The target was the heavy metal transport/detoxification protein from Nitrosomonas: MPTTIVHIKGMTCGGCVSSVKAVLEKIPGVNNVEVSLINGQAIVQHDGSREDIVFSQVIEGAGFEVVRQQLS

We started from this antibody Fv, numbered sequentially along each chain: VH: QVQLVQSGAEVKKPGASVKVSCKGSGYTFTRYPIHWVRQAPGQRLEWIGEIITILGAPKYNQKFKGRVTLTVDISASTAYMELSSLRSEDTAVYYCARFYRSRSIAIFDIWGQGTLVTVSS VL: DVVMTQSPLSLPVTPGEPASISCRSSQSLVDYDGDNYLNWYLQKPGQSPQLLIYGASNRASGVPDRFSGSGSGTDFTLKISRVEAEDVGVYYCMQSFDMRRTFGQGTKVEIK

Predicted structure:
Amino acid sequence: MPTTIVHIKGMTCGGCVSSVKAVLEKIPGVNNVEVSLINGQAIVQHDGSREDIVFSQVIEGAGFEVVRQQLS
Amino acid sequence: QVQLVQSGAEVKKPGASVKVSCKGSGYTFTRYPIHWVRQAPGQRLEWIGEIITILGAPKYNQKFKGRVTLTVDISASTAYMELSSLRSEDTAVYYCARFYRSRSIAIFDIWGQGTLVTVSS
Amino acid sequence: DVVMTQSPLSLPVTPGEPASISCRSSQSLVDYDGDNYLNWYLQKPGQSPQLLIYGASNRASGVPDRFSGSGSGTDFTLKISRVEAEDVGVYYCMQSFDMRRTFGQGTKVEIK
Repeated sequence: MPTTIVHIKGMTCGGCVSSVKAVLEKIPGVNNVEVSLINGQAIVQHDGSREDIVFSQVIEGAGFEVVRQQLS
Repeated sequence: QVQLVQSGAEVKKPGASVKVSCKGSGYTFTRYPIHWVRQAPGQRLEWIGEIITILGAPKYNQKFKGRVTLTVDISASTAYMELSSLRSEDTAVYYCARFYRSRSIAIFDIWGQGTLVTVSS
Repeated sequence: DVVMTQSPLSLPVTPGEPASISCRSSQSLVDYDGDNYLNWYLQKPGQSPQLLIYGASNRASGVPDRFSGSGSGTDFTLKISRVEAEDVGVYYCMQSFDMRRTFGQGTKVEIK
């Protein structure tokens, strides 16, 4: 199962974490989302059906910025 | 070209409700949150809340929780703020604003023109 | 909530003279990259707020170089090196560090 690590700027609180998790979980094909405030990142397990650009779009819509993404 | 256009001024009696619209154009509406801010005469700008447009997910200033409802109609690229149980101290200009973030920038970059809501008996 | 405190709240100035406005936050606005999420807006009479300074010290596009911002963490300053008649209005600092955005009380700059 593919995993993408998304590095996010602007998360400063637990409410930020829940918002990022919520927008990512709405994407079809996403199986699990772990968001770390301390590491400034989201770890997204997915079925490989989504382009990385979709992740940045929904995170931007939540008011945050994707700095980079890494498929691992 | 990128703009937020709000509905017109409203005059209301105490106890009524008001619903203000904020239409975005010239950009992809779901790519940015919309915030609502008000300014009573002679007072500071006061944050009311935000809505994550792609989710329709609001967050509120606790001062207004229970009286304010933020919604969005994505197909119309329009956000709405409804304030209920109006009091005279709710007389203010209500603004919508787009929140923009890139690198070290984190600002309200586009503001609506404002909607005057007057609450009087 | 992050409380933003401005001083002075009223600032009458003679045209051509400098002006200085202080903004203090109840908590640090610096993130782990060293960026300060403190912004300055000017609201001219009858208008929506307009951005002057972002990130404590960066002038927004089209803002004259007589405006400068400084400070970090909790203490910030906006300076106008030479006030012009068009600079009248209410100046607000705003923090965008916390997701509940908060503004200072405003500083009314007017010609005396």

Every structure here was modeled, so take each effect on binding as a prediction rather than a measurement.

## Design 1

Light-chain D35N/D98F ranked far lower than the starting antibody, our first incumbent. D35 had formed a salt bridge with target K9, while D98 only grazed target T12. The variant could not be placed reliably, but losing a charge beside the lysine was a plausible cost.

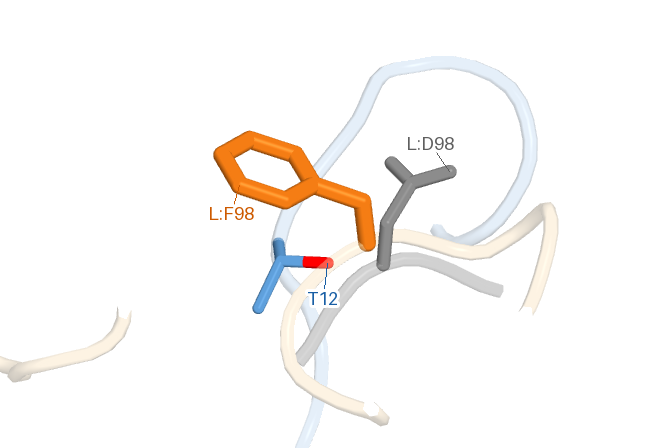
Light-chain D98F near target T12, overlaid on the earlier pose, with the old side chain gray, the new one orange and the target blue. The close-ups each come from a single predicted structure, whose polar contacts are dashed; the description keeps to bonds found in a majority of the models.

## Design 2

Predicted affinity decreased with heavy-chain K59N and light-chain D31G/Y37F. K59 had hydrogen-bonded to target S19, while D31 and Y37 held target K9 through a salt bridge and a hydrogen bond. No dependable pose emerged, though glycine and phenylalanine lack the groups that had held that lysine.

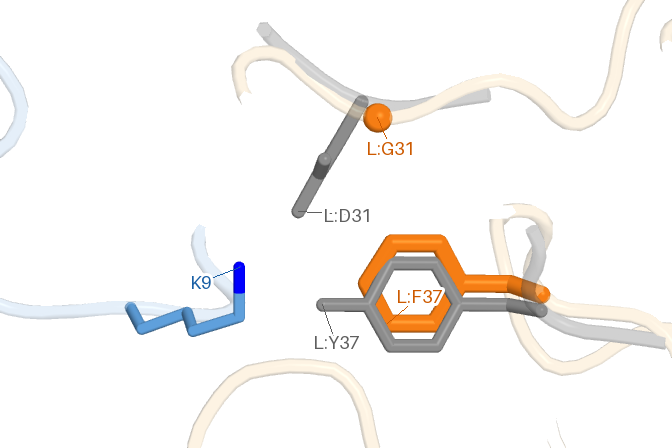
Light-chain D31G/Y37F around target K9, overlaid on the earlier pose.

## Design 3

Heavy-chain L55T/F99Y was predicted to be severely damaging. L55 had rested against target A22, V23 and K26, and F99 had skimmed target G63. Small, polar threonine may have covered that helix poorly, but the pose was uncertain and the tyrosine could also have mattered.

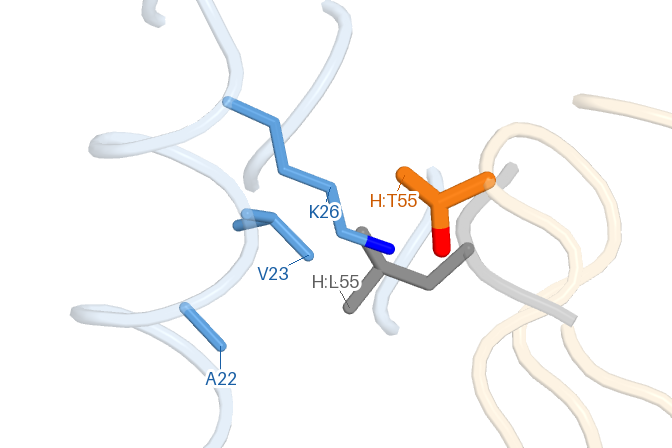
Heavy-chain L55T beside target A22, V23 and K26.

## Design 4

Next came heavy-chain L55F/R103P, which ranked far lower. L55 had lain on the target helix, and R103 had hydrogen-bonded through its backbone to target E65. Proline restricts the backbone and has no amide hydrogen, so it may have disrupted that bond, although there was no trustworthy structure to check.

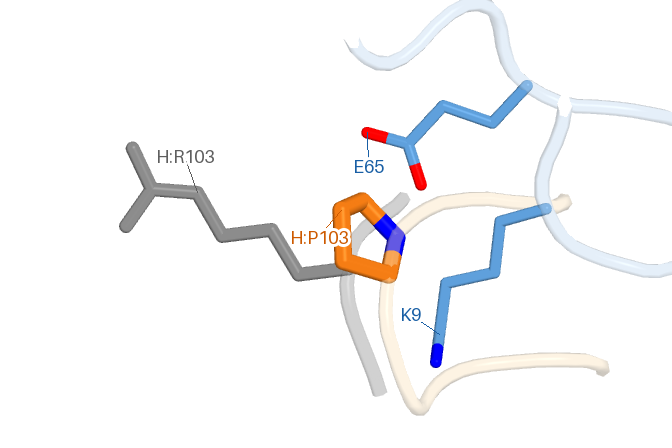
Heavy-chain R103P near target K9 and E65, overlaid on the earlier pose.

## Design 5

With heavy-chain R103L and light-chain Y32F/Y37H, predicted affinity decreased sharply. R103 had bonded to target E65 and Y37 to target K9, while Y32 brushed target I8 and K9. The shorter histidine might have missed the lysine, but the binding geometry was unresolved.

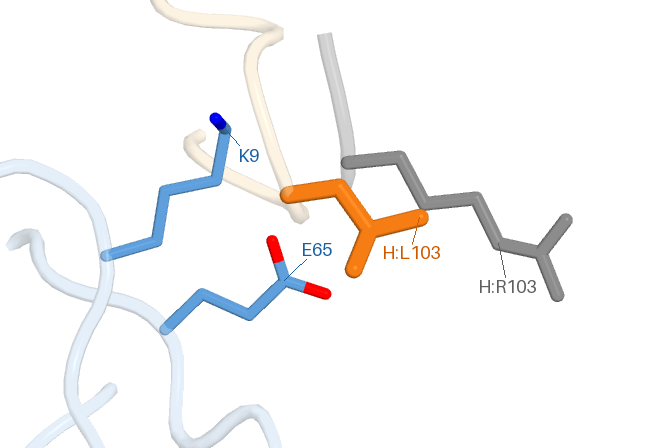
Heavy-chain R103L near target K9 and E65, overlaid on the earlier pose.

## Design 6

Pairing heavy-chain S102P with light-chain F97Y was predicted to be highly damaging. S102 had lightly touched target E65, whereas F97 both packed against target T12 and bonded to it through the backbone. Without a credible pose, we could not separate a stiffened loop from a poorly accommodated hydroxyl.

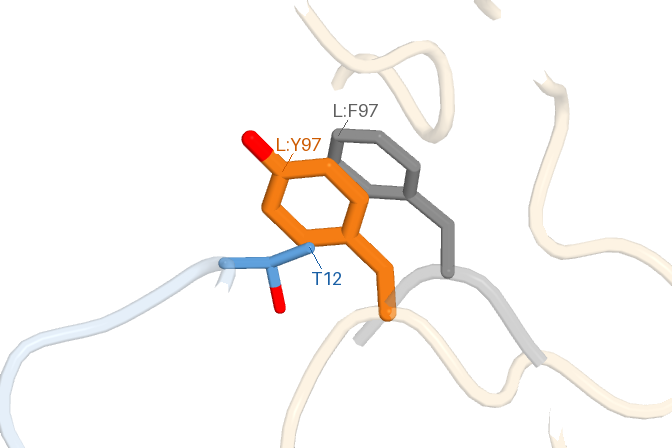
Light-chain F97Y beside target T12.

## Design 7

Light-chain D33V/D35Q ranked much lower than the incumbent. Both aspartates had formed salt bridges with target K9, and both replacements were neutral. The variant found no convincing placement, suggesting that this loop needed its concentrated negative charge.

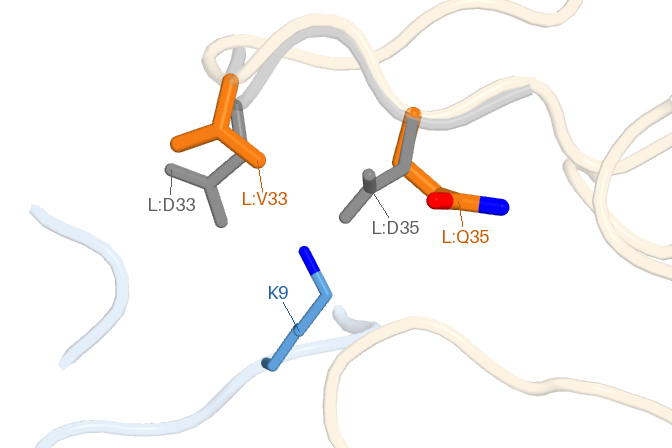
Light-chain D33V/D35Q around target K9, overlaid on the earlier pose.

## Design 8

Heavy-chain R101W/R103N with light-chain D31W greatly decreased predicted affinity. R101 had lain against target G10, F64 and E65 and hydrogen-bonded to the backbone of target G63. R103 had bonded to target E65, and D31 had paired with target K9. Bulky tryptophans probably suited this polar network poorly, though their contacts remained uncertain.

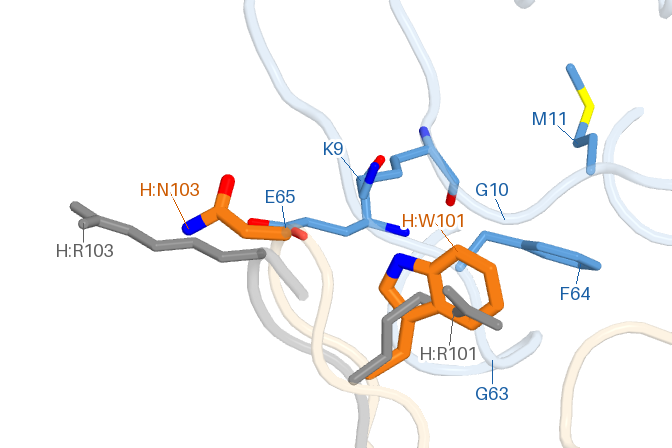
Heavy-chain R101W/R103N near target K9, G10, G63, F64 and E65, overlaid on the earlier pose.

## Design 9

Heavy-chain P33N/T53V/L55T ranked far lower, leaving the starting antibody in place. P33 had sat against target G61 and G63, L55 had covered the target helix, and T53 had no lasting contact. No reliable complex emerged, perhaps because two nonpolar packing residues had become polar.

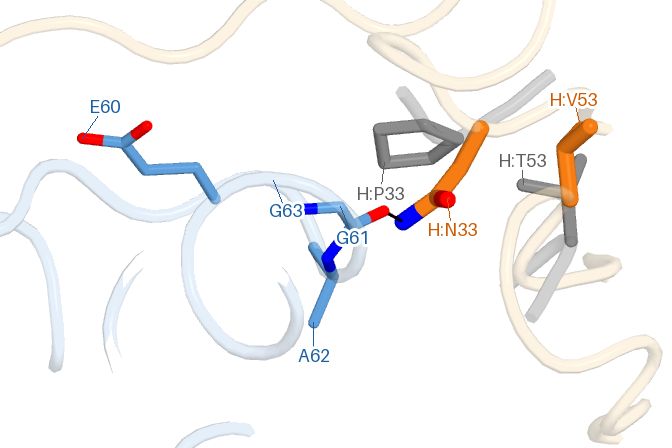
Heavy-chain P33N/T53V near target E60, G61, A62 and G63.

## Design 10

Heavy-chain T53N/A57L/R103S was predicted to be strongly advantageous and became the incumbent. L57 reached target K26, where alanine had made no steady contact. S103 kept the backbone bond to target E65, so that bond did not require arginine, and N53 had no stable target partner.

Elsewhere, heavy-chain I52 gained target V23, heavy-chain P33 traded target G61 for A62, and heavy-chain R101 stopped packing against target E65. Better coverage of the helix was a reasonable explanation, but no substitution was tested alone.

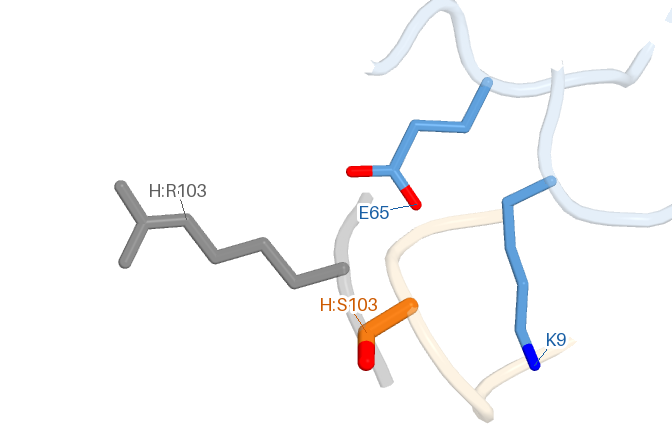
Heavy-chain R103S near target K9 and E65.

## Design 11

On this new background, heavy-chain I54L/S103P ranked much lower. I54 had packed against target Q57 and V58, and the S103 backbone had bonded to target E65. The pose became unreliable, as it had with the earlier proline at 103, though leucine's different branching could have contributed.

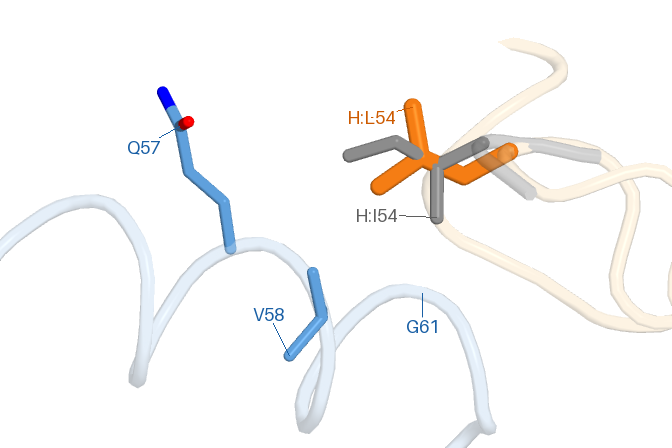
Heavy-chain I54L beside target Q57, V58 and G61.

## Design 12

Heavy-chain L55F/I105R increased predicted affinity, and both substitutions were carried forward. F55 kept target V23 and K26 and also reached V58, while position 105 had no steady contact before or after. Heavy-chain K59 gained a hydrogen bond to target S18, and heavy-chain P33 and R101 regained target G61 and E65, respectively. Heavy-chain I54 lost target Q57, and light-chain M99 lost target F64.

The larger ring may have helped by spanning both target helices. Recall that L55F also appeared in design 4, which now cast more suspicion on the proline there.

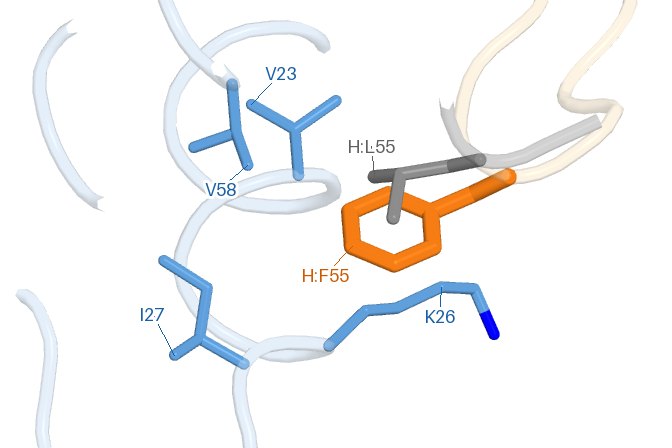
Heavy-chain L55F among target V23, K26, I27 and V58.

## Design 13

Heavy-chain T30F/L57D was predicted to be very damaging. Position 30 still only brushed target G61. D57 formed a salt bridge with target K26, but gave up leucine's packing against target A22, V23 and K26. Heavy-chain R31 also lost its salt bridge to target E60, and heavy-chain K59 its bond to target S18. A new charge pair apparently could not repay those losses.

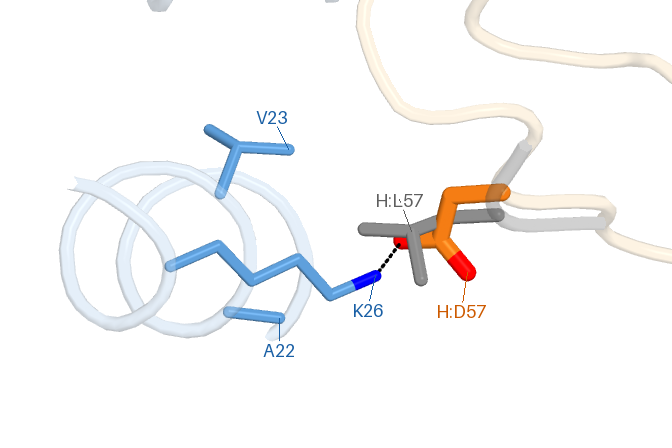
Heavy-chain L57D beside target A22, V23 and K26.

## Design 14

Combining heavy-chain F55H with light-chain Y37V decreased predicted affinity steeply. H55 retained target V23 and K26 but lost V58, and V37 gave up the tyrosine's glancing contacts with target K9, G10 and T12. Light-chain Y32 picked up target L37, seemingly too little to offset the thinner packing.

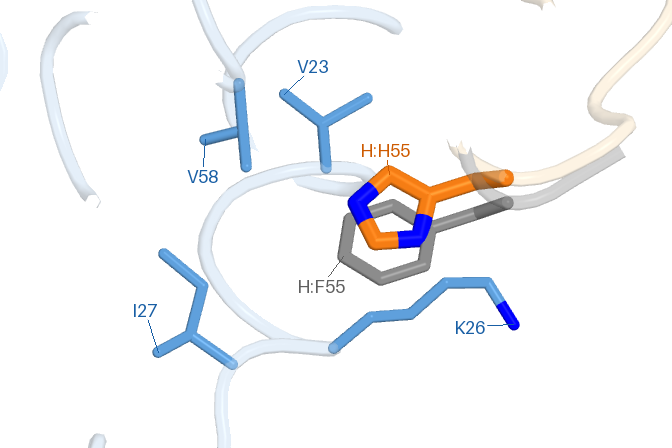
Heavy-chain F55H among target V23, K26, I27 and V58.

## Design 15

Heavy-chain F99S with light-chain Y37F ranked far lower. In the incumbent, F99 lay against target G63, and Y37 skimmed target K9, G10 and T12. Removing either the ring at 99 or the hydroxyl at 37 could have been costly, and the modeled complex was too uncertain to decide.

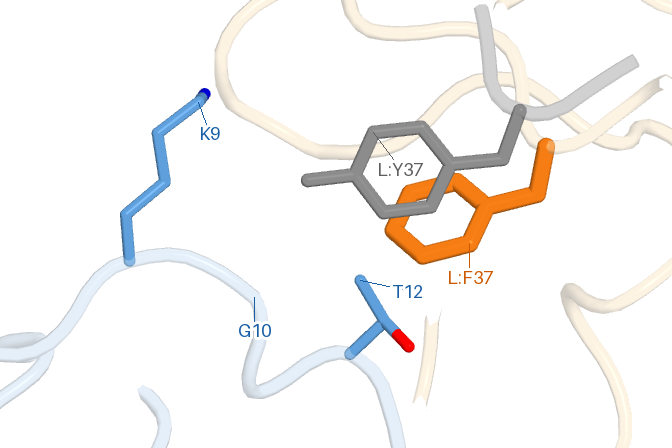
Light-chain Y37F near target K9, G10 and T12, overlaid on the earlier pose.

## Design 16

Heavy-chain N53V with light-chain M99I ranked higher and became the incumbent. V53 still had no steady target contact, and I99 kept target C13 and G15 while losing C16. Heavy-chain R31 lost its salt bridge to target E60. Heavy-chain R101 lost its bond to target G63 and its packing against E65, and approached the like-charged target K9. These contacts did not explain the gain.

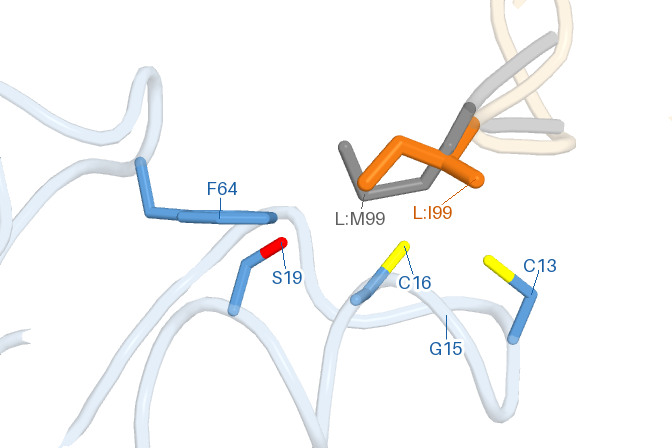
Light-chain M99I near target C13, G15, C16, S19 and F64.

## Design 17

With heavy-chain I52R and light-chain D35Y, predicted affinity decreased greatly. I52 had nestled against target V23 and A62, but in a changed pose the arginine lay against target E60 and bonded to its backbone. Y35 met target R68 instead of forming a salt bridge with K9. Adding charge to a nonpolar patch while removing it beside the lysine probably disfavored the earlier arrangement.

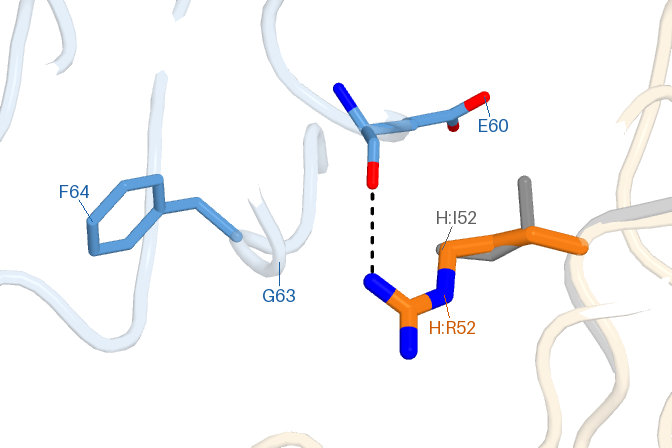
Heavy-chain I52R near target E60, G63 and F64, with the old binder overlaid on the new pose.

## What the predictions favored

The best overall was design 16, which ranked far higher than the start and had a confidently modeled interface. It carried heavy-chain T53V/L55F/A57L/R103S/I105R and light-chain M99I.

Its sequence was: VH: QVQLVQSGAEVKKPGASVKVSCKGSGYTFTRYPIHWVRQAPGQRLEWIGEIIVIFGLPKYNQKFKGRVTLTVDISASTAYMELSSLRSEDTAVYYCARFYRSSSRAIFDIWGQGTLVTVSS VL: DVVMTQSPLSLPVTPGEPASISCRSSQSLVDYDGDNYLNWYLQKPGQSPQLLIYGASNRASGVPDRFSGSGSGTDFTLKISRVEAEDVGVYYCMQSFDIRRTFGQGTKVEIK

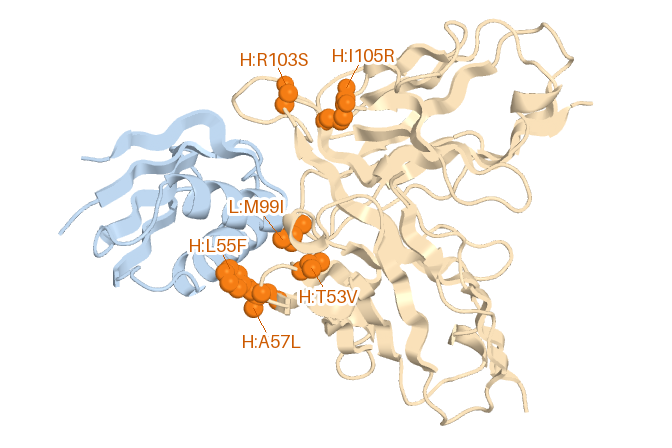
The final complex, with the target pale blue, the binder pale orange and side chains that differ from the start as orange spheres.

So what did this target want? Because substitutions always came in groups, the lessons are inferences. Against the target helices, the predictions favored substantial nonpolar side chains: heavy-chain I52, F55 and L57 covered target A22, V23, K26, V58 and A62, with heavy-chain K59 hydrogen-bonding to target S18 nearby. Heavy-chain P33, F99 and R101 packed around target G63, and a small serine at heavy-chain 103 sufficed for the backbone bond to target E65.

On the light chain, they favored acidic D31, D33 and D35 around target K9, aromatic Y37 and F97 beside target T12, and a nonpolar residue at 99 against target C13 and G15.

They disfavored designs that stripped away those acids, replaced light-chain Y37, put proline at heavy-chain 102 or 103, or brought polar or charged side chains to heavy-chain 52, 55 or 57, even when a new salt bridge formed.